The chemical problem at this site on a Bacteroides helix-turn-helix transcriptional regulator is that exposed aromatic and aliphatic side chains sit among charged and polar ones. A binder, here a nanobody, has to cover that mixed surface while making up for the water it displaces.

Target sequence: MDWNFISTVKRHVENNIDNQSFNVETLCSLMGMSRTSFYNKLKSLTDQAPADYIRLIRLEYAIRLLKEGEHNITEISEMTGFNDARYFRQVFKKHFNVSPSQYGKKIREHR

Starting nanobody: QVQLVESGGGLVQPGRSLRLSCAASGYNISLVLMAWYRQAPGKQRELVASIGVSGNKKYADSVKGRFTISRDNGKNTVYLQMNSLKPEDTAVYYCNVFGLDYWGQGTQVTVSS

Predicted starting complex, target first:
Amino acid sequence: MDWNFISTVKRHVENNIDNQSFNVETLCSLMGMSRTSFYNKLKSLTDQAPADYIRLIRLEYAIRLLKEGEHNITEISEMTGFNDARYFRQVFKKHFNVSPSQYGKKIREHR
Amino acid sequence: QVQLVESGGGLVQPGRSLRLSCAASGYNISLVLMAWYRQAPGKQRELVASIGVSGNKKYADSVKGRFTISRDNGKNTVYLQMNSLKPEDTAVYYCNVFGLDYWGQGTQVTVSS
């Protein structure tokens, strides 16, 4: 398994986490790979298309921001590179089974 | 909150079988690649098996033919069937959402006579 490859991809996405213009083309360029080679390798390792994998990393980062409790949901969506807070809420709920605000509330209740 | 809880570990004799379970809560595992890792004392954590969204399975060479990964998305659970266990399989086994920082606490597997 290519841990260095995944670590590098994740680092590039996180270094650009709030950049709404960051896309698969930018990521391929940072990795020094053709779009085809990058797609094939990432899909093989994660079973995700590159755009979907970027989204997963953004959601993981959003969890860290929710744990801090210093930002509202609209701010978190912007800080994690989502264009639309409504879309962010929908995608978040699809993965975590609760809304971002419910997730934040549950964290506080476990303190 | 995201929790992955491994179970099914224990002490067994060589040649026996164990079935590990990873019950997930607070995350929809049907959307991602799930993986089993293991870490023996003094060694680096290594990937043992993975199962993709489409059901595609991969295994480390050291466990091919002996271990089977599976998932039940209805139960939000991943399994590792471990047959023909060897002392070299002794490790803490971890469930993980591959490529992301969602980890369980691990379950100990010890294979010893």
């Amino acid at each position: 398994m290519d841990w260095n490859f995944i670590s590098t991809v994740k680092r590039h996405v996180e270094n650009n986490i709030d950049n709404q213009s960051f896309n698969v083309e930018t990521l391929c360029s940072l990795m020094g790979m053709s779009r085809t080679s990058f797609y094939n390798k990432l899909k093989s390792l994660t079973d995700q298309a590159p755009a979907d994998y970027i989204r997963l990393i953004r959601l993981e980062y959003a969890i860290r921001l929710l744990k801090e409790g210093e930002h509202n949901i609209t701010e978190i969506s912007e800080m994690t590179g989502f264009n639309d807070a409504r879309y962010f809420r929908q995608v978040f709920k699809k993965h975590f089974n609760v809304s971002p605000s419910q997730y934040g509330k549950k964290i506080r209740e476990h303190r | 909150q995201v929790q992955l809880v491994e179970s099914g570990g224990g002490l067994v004799q060589p040649g026996r079988s164990l079935r590990l379970s990873c019950a997930a809560s607070g995350y929809n595992i049907s959307l991602v690649l799930m993986a089993w890792y293991r870490q023996a004392p003094g060694k680096q954590r290594e990937l043992v098996a993975s199962i993709g969204v489409s059901g595609n399975k991969k295994y480390a060479d050291s466990v091919k033919g002996r271990f089977t990964i599976s998932r039940d998305n209805g139960k939000n659970t991943v399994y590792l069937q471990m047959n023909s266990l060897k002392p070299e399989d002794t490790a803490v086994y971890y469930c993980n959402v591959f490529g992301l920082d969602y980890w369980g606490q691990g379950t100990q597997v010890t294979v010893s006579s």

The structures and binding effects below may be plausible, but all are computed, not measured. Numbering runs sequentially along each chain, without an antibody scheme. Each mutant is compared with the best design so far, called the reference.

## Mutant 1: D101W

It seems that D101W, placed in the reference, is very unfavorable to predicted binding. Asp101 in CDR3 hydrogen-bonds through its backbone to target Glu60, whereas tryptophan only grazes that residue. Binder Leu100 also loses target Glu60, and binder Tyr102 loses target Phe96. The bulky indole probably disturbs the loop, outweighing a new backbone bond from binder Gln1 to target Tyr103.

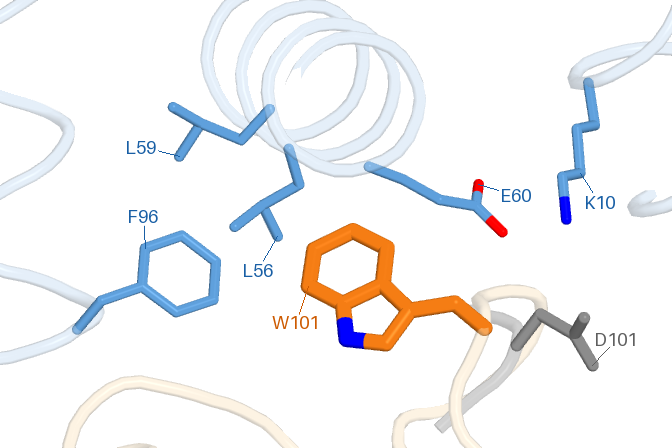
D101W is shown near target Glu60 and Phe96, with the old side chain gray, the new one orange and target residues blue. These views use one predicted model apiece and draw its polar contacts as dashes; the text counts only contacts that most of the models share.

## Mutant 2: L100R

Binding is modelled for L100R, which hurts it badly. Leu100 in CDR3 rests against target Leu56, Ile57 and Glu60, but the arginine mutant cannot be placed reliably. Despite the nearby glutamate, this largely greasy spot probably suits a charge poorly.

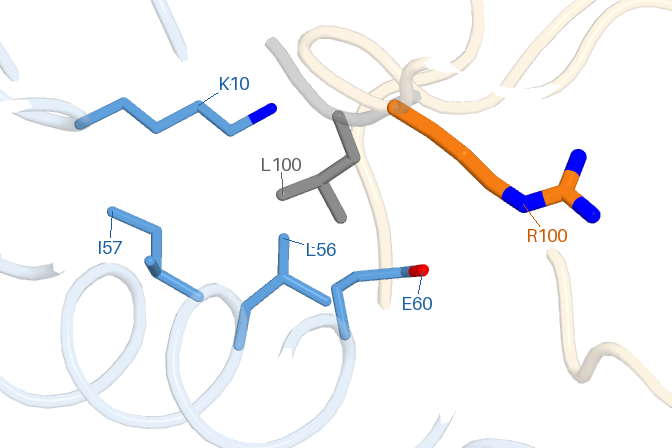
L100R is shown with target Leu56, Ile57 and Glu60.

## Mutant 3: K58N

K58N leaves the binder's predicted hold looser. Lys58 in CDR2 hydrogen-bonds to the backbone and side chain of target Ser44. Asparagine, apparently too short to reach, merely brushes target Met1.

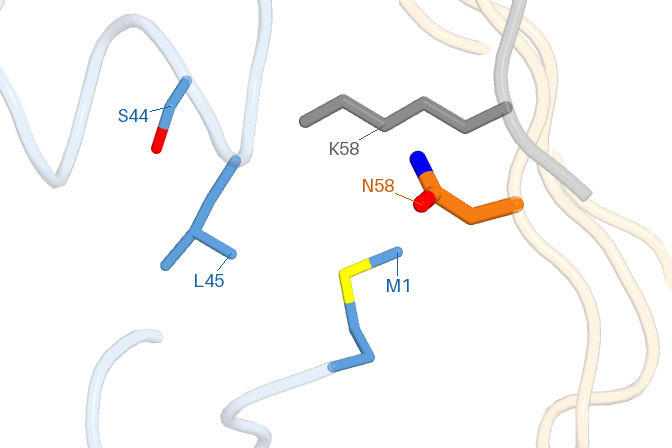
K58N is shown with target Met1 and Ser44.

## Mutant 4: L100D

L100D appears highly detrimental to computed binding. No dependable pose emerges, so the new contacts are unknown. Replacing leucine with a carboxylate beside target Leu56, Ile57 and Glu60 would plausibly sacrifice hydrophobic contact and add charge repulsion.

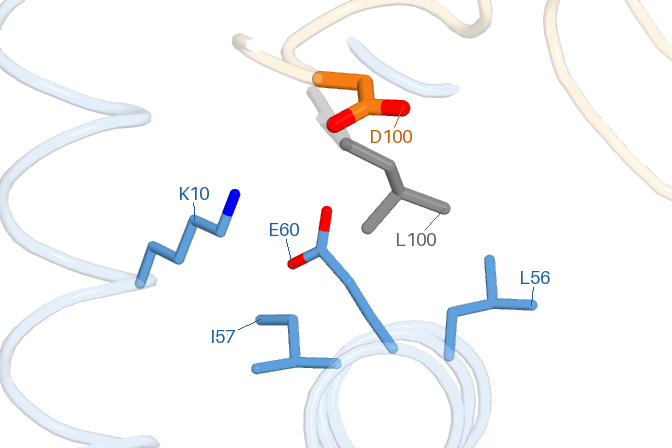
L100D is laid onto the reference pose beside target Leu56, Ile57 and Glu60.

## Mutant 5: L33V

The swap here is L33V, and predicted binding improves. In CDR1, valine keeps leucine's contact with target Thr46 and adds Asp47, although binder Lys58 loses its bond to the target's Ser44 side chain. The shorter residue may let the surfaces settle closer. L33V joins the reference.

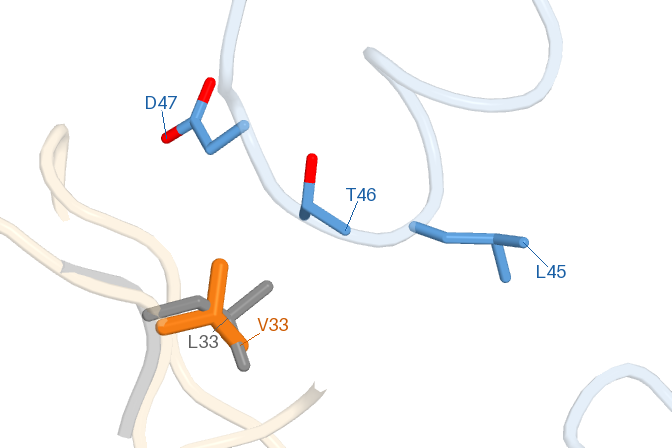
L33V is shown with target Thr46 and Asp47.

## Mutant 6: Y27I

With Y27I, the nanobody is expected to bind much less tightly. Tyr27 in CDR1 lies against target His95 and Phe96, while isoleucine reaches only Phe96. Binder Val33 and Val53 also lose contact with target Asp47, though binder Ser54 gains a hydrogen bond to it.

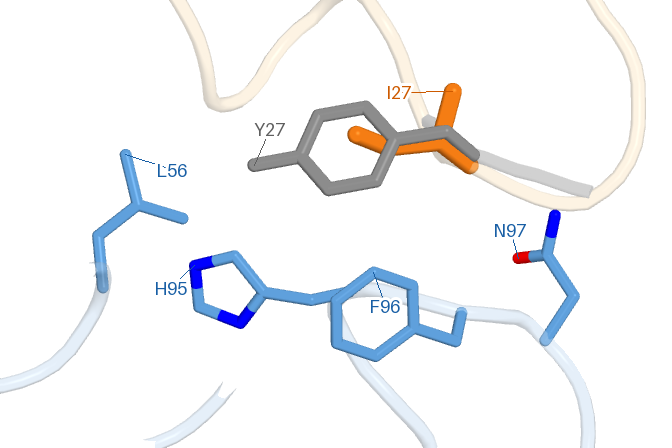
Y27I is shown with target His95 and Phe96.

## Mutant 7: Y27L

Placed in the reference, Y27L seems very unfavorable to modelled binding. Leucine likewise keeps target Phe96 and loses His95, with similar changes around target Asp47. Since both aliphatic shapes fare poorly, the reach and flat ring of tyrosine probably matter more than greasiness alone.

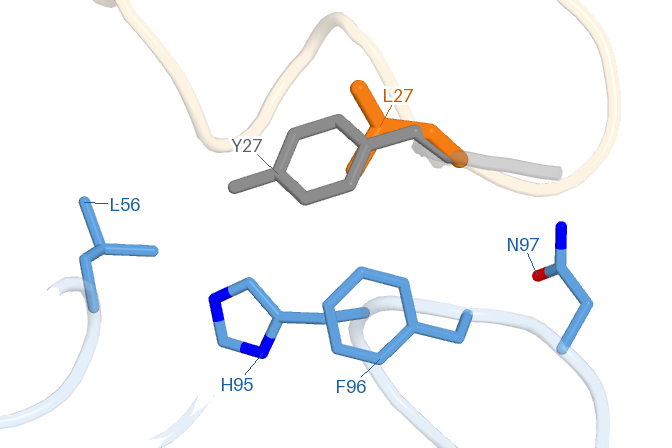
Y27L is shown with target His95 and Phe96.

## Mutant 8: D101Y

Binding is computed for D101Y, which weakens it. Tyrosine preserves the backbone bond to target Glu60 and adds packing against Lys10 and Glu60, so the contacts do not explain the loss. Aspartate's charge may be useful near target Lys10, which would also fit D101W.

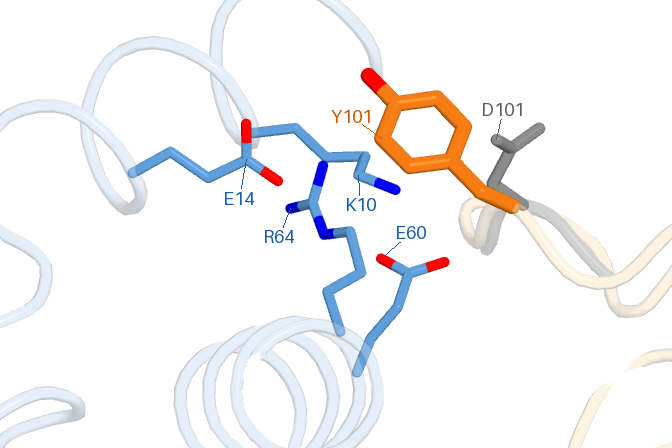
D101Y is shown with target Lys10 and Glu60.

## Mutant 9: L31V

L31V loosens the predicted grip on the target. Valine retains this CDR1 position's backbone bond to target Gln48 and its contact with His95, but no longer touches Lys94. Leucine's extra length probably supplies useful packing there.

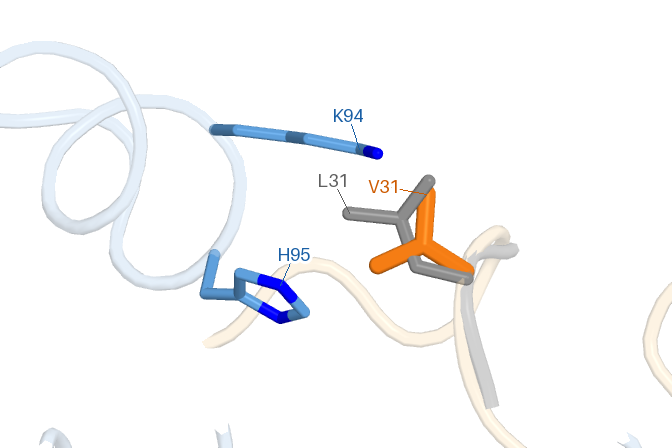
L31V is shown with target Lys94 and His95.

## Mutant 10: G99L

G99L appears beneficial to predicted binding. Gly99 in CDR3 offers only a backbone bond to target Tyr53. Leucine keeps it, adds another to Lys10, and nestles among target Trp3, Ile6, Thr46 and Tyr53.

Elsewhere, binder Val33 trades target Thr46 for Gln48, and binder Leu31 and Val53 lose their backbone bonds to target Gln48 and Asp47, respectively. Filling a mostly hydrophobic space seems worth that price. The reference now carries L33V and G99L.

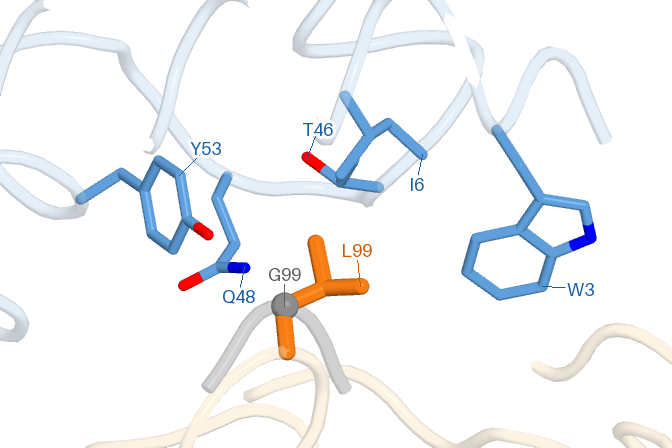
G99L is shown with target Trp3, Ile6, Thr46 and Tyr53.

## Mutant 11: L100Q

The swap here is L100Q, and computed binding worsens sharply. The mutant has no trustworthy pose to compare with leucine's seat on target Leu56, Ile57 and Glu60. Glutamine is neutral, so charge alone cannot explain the results at this position. Lost hydrophobic packing would fit arginine, aspartate and glutamine alike.

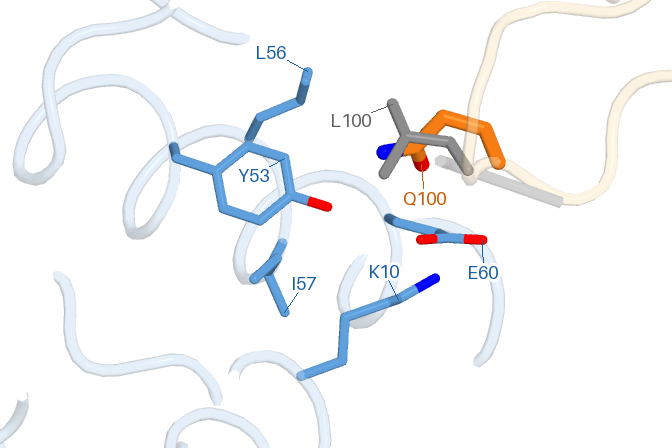
L100Q is shown with target Leu56, Ile57 and Glu60.

## Mutant 12: F98N

With F98N, expect a far weaker hold. In the current reference, Phe98 of CDR3 leans on target Thr46. Asparagine instead hydrogen-bonds to the target's Thr46 backbone, Gln48 and, through its own backbone, Tyr53, while binder Leu99 shifts from target Thr46 to Leu45. The new bonds may not repay the loss of the ring and the cost of dehydrating an amide.

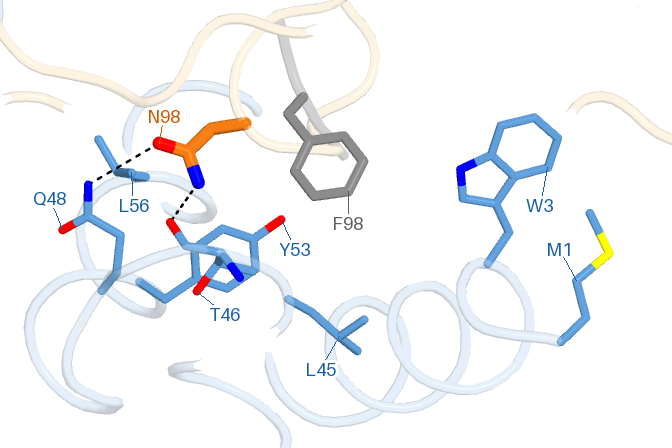
F98N is shown with target Thr46, Gln48 and Tyr53.

## Mutant 13: G52R

It seems that G52R is strongly unfavorable to predicted binding. Gly52 in CDR2 hardly meets target Asp47, whereas arginine lies against it and bonds to the target's Leu45 backbone. However, binder Val33 loses target Gln48 and binder Phe98 loses target Thr46, suggesting that the large side chain displaces its neighbors.

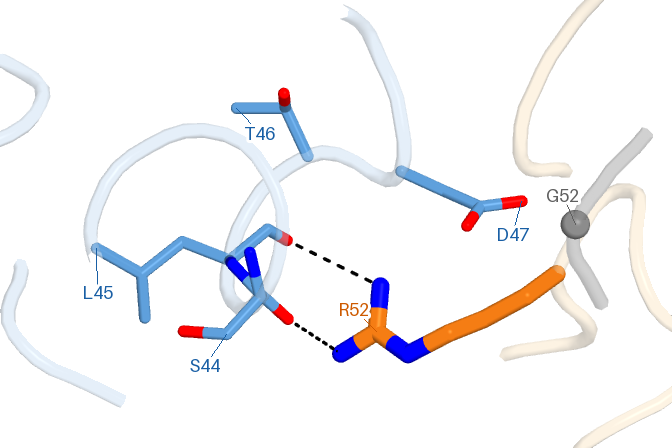
G52R is shown with target Leu45 and Asp47.

## Mutant 14: L99W

Binding is modelled for L99W, which hurts it severely. Tryptophan keeps target Ile6 and the backbone bond to Lys10, but gives up Trp3, Thr46 and Tyr53. Binder Asn28 also loses its bond to the target's Lys94 backbone. The indole is probably too large for leucine's space.

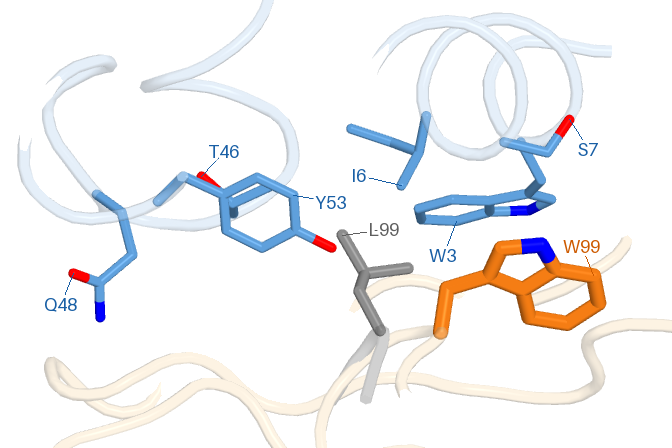
L99W is shown with target Trp3, Ile6 and Tyr53.

## Mutant 15: L99F

L99F leaves the predicted hold much looser. Phenylalanine retains all of leucine's partners and adds target Leu45, so its own contacts do not explain this. The ring may push the surroundings apart, since binder Val33, Leu47 and Phe98 lose target Gln48, Trp3 and Thr46, respectively.

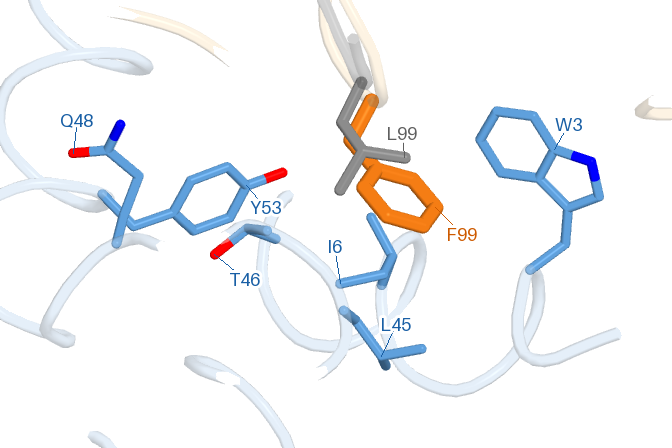
L99F is shown with target Trp3, Leu45, Thr46 and Tyr53.

## Mutant 16: F98Y

F98Y appears very detrimental to computed binding. The ring leaves target Thr46 and only skims Met1 and Leu45, while binder Leu100 loses target Ile57. Together with F98N, this suggests that the position tolerates polar groups poorly, even an added hydroxyl.

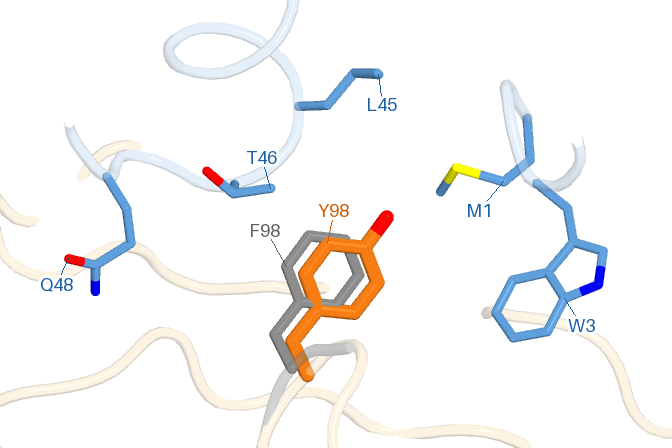
F98Y is shown with target Met1, Leu45 and Thr46.

## Mutant 17: Y102D

The swap here is Y102D, and predicted binding falls steeply. Tyr102 in CDR3 covers target Glu60 and Phe96, but the mutant's placement is too uncertain to interpret. Removing an aromatic surface and putting an acid near Glu60 are both plausible costs.

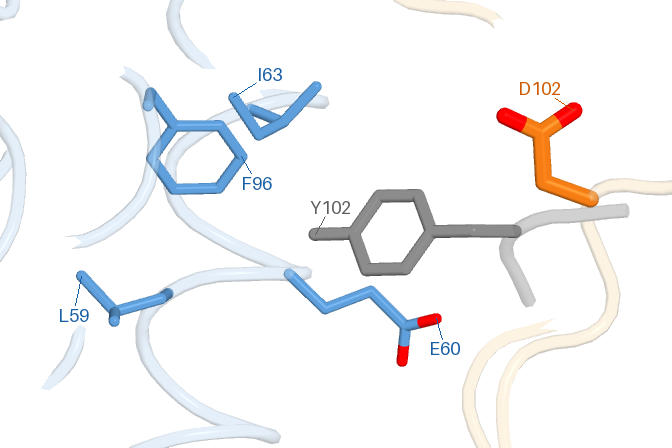
Y102D is laid onto the reference pose beside target Glu60 and Phe96.

## Mutant 18: L99I

With L99I, the nanobody is expected to bind far less tightly. Isoleucine touches target Thr46, Tyr53 and Leu56, but loses Trp3, Ile6 and the backbone bonds to Lys10 and Tyr53. It matches leucine in size, so branching next to the backbone is the likely trouble.

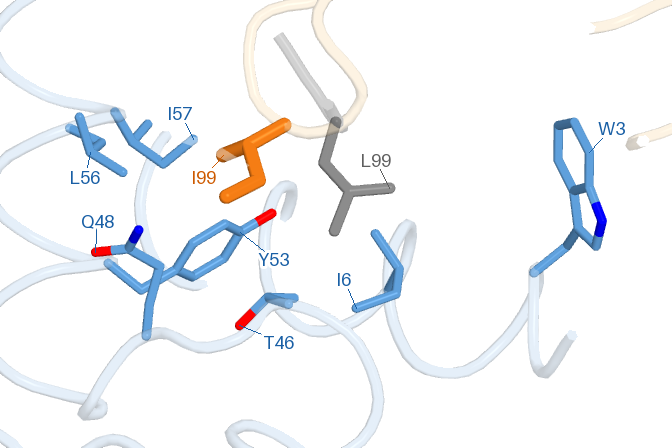
L99I is shown with target Trp3, Ile6, Tyr53 and Leu56.

## What the predictions favor

The best design combines L33V and G99L. It is predicted to bind far better than the starting nanobody, with a confidently modelled interface.

Final sequence: QVQLVESGGGLVQPGRSLRLSCAASGYNISLVVMAWYRQAPGKQRELVASIGVSGNKKYADSVKGRFTISRDNGKNTVYLQMNSLKPEDTAVYYCNVFLLDYWGQGTQVTVSS

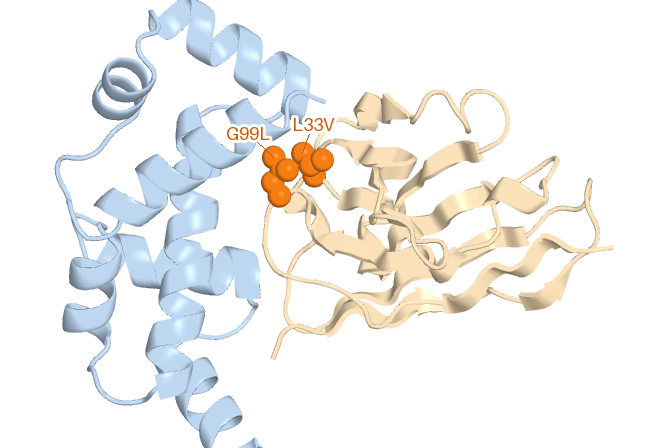
The final complex shows the target in pale blue and the binder in pale orange, with the L33V and G99L side chains as orange spheres.

The predictions favor a closely fitted hydrophobic CDR3: Phe98 against target Thr46, Leu99 among target Trp3, Ile6, Thr46 and Tyr53, and Leu100 on target Leu56 and Ile57. Shape matters at binder position 99, where leucine beats glycine, its own isomer and larger aromatics.

Around that core, they favor binder Tyr27 and Tyr102 against target Phe96, and binder Asp101 with its backbone bond to target Glu60. Binder Leu31 and Lys58 appear to need their length to reach target Lys94 and Ser44, whereas compact Val33 and Gly52 suit the surface near target Asp47.

They argue against polar swaps at binder positions 98 and 100, aromatics at 99 and 101, arginine at 52, and removing the rings at 27 and 102. Extra contacts at a swapped residue do not guarantee better predicted binding, so check what its neighbors lose.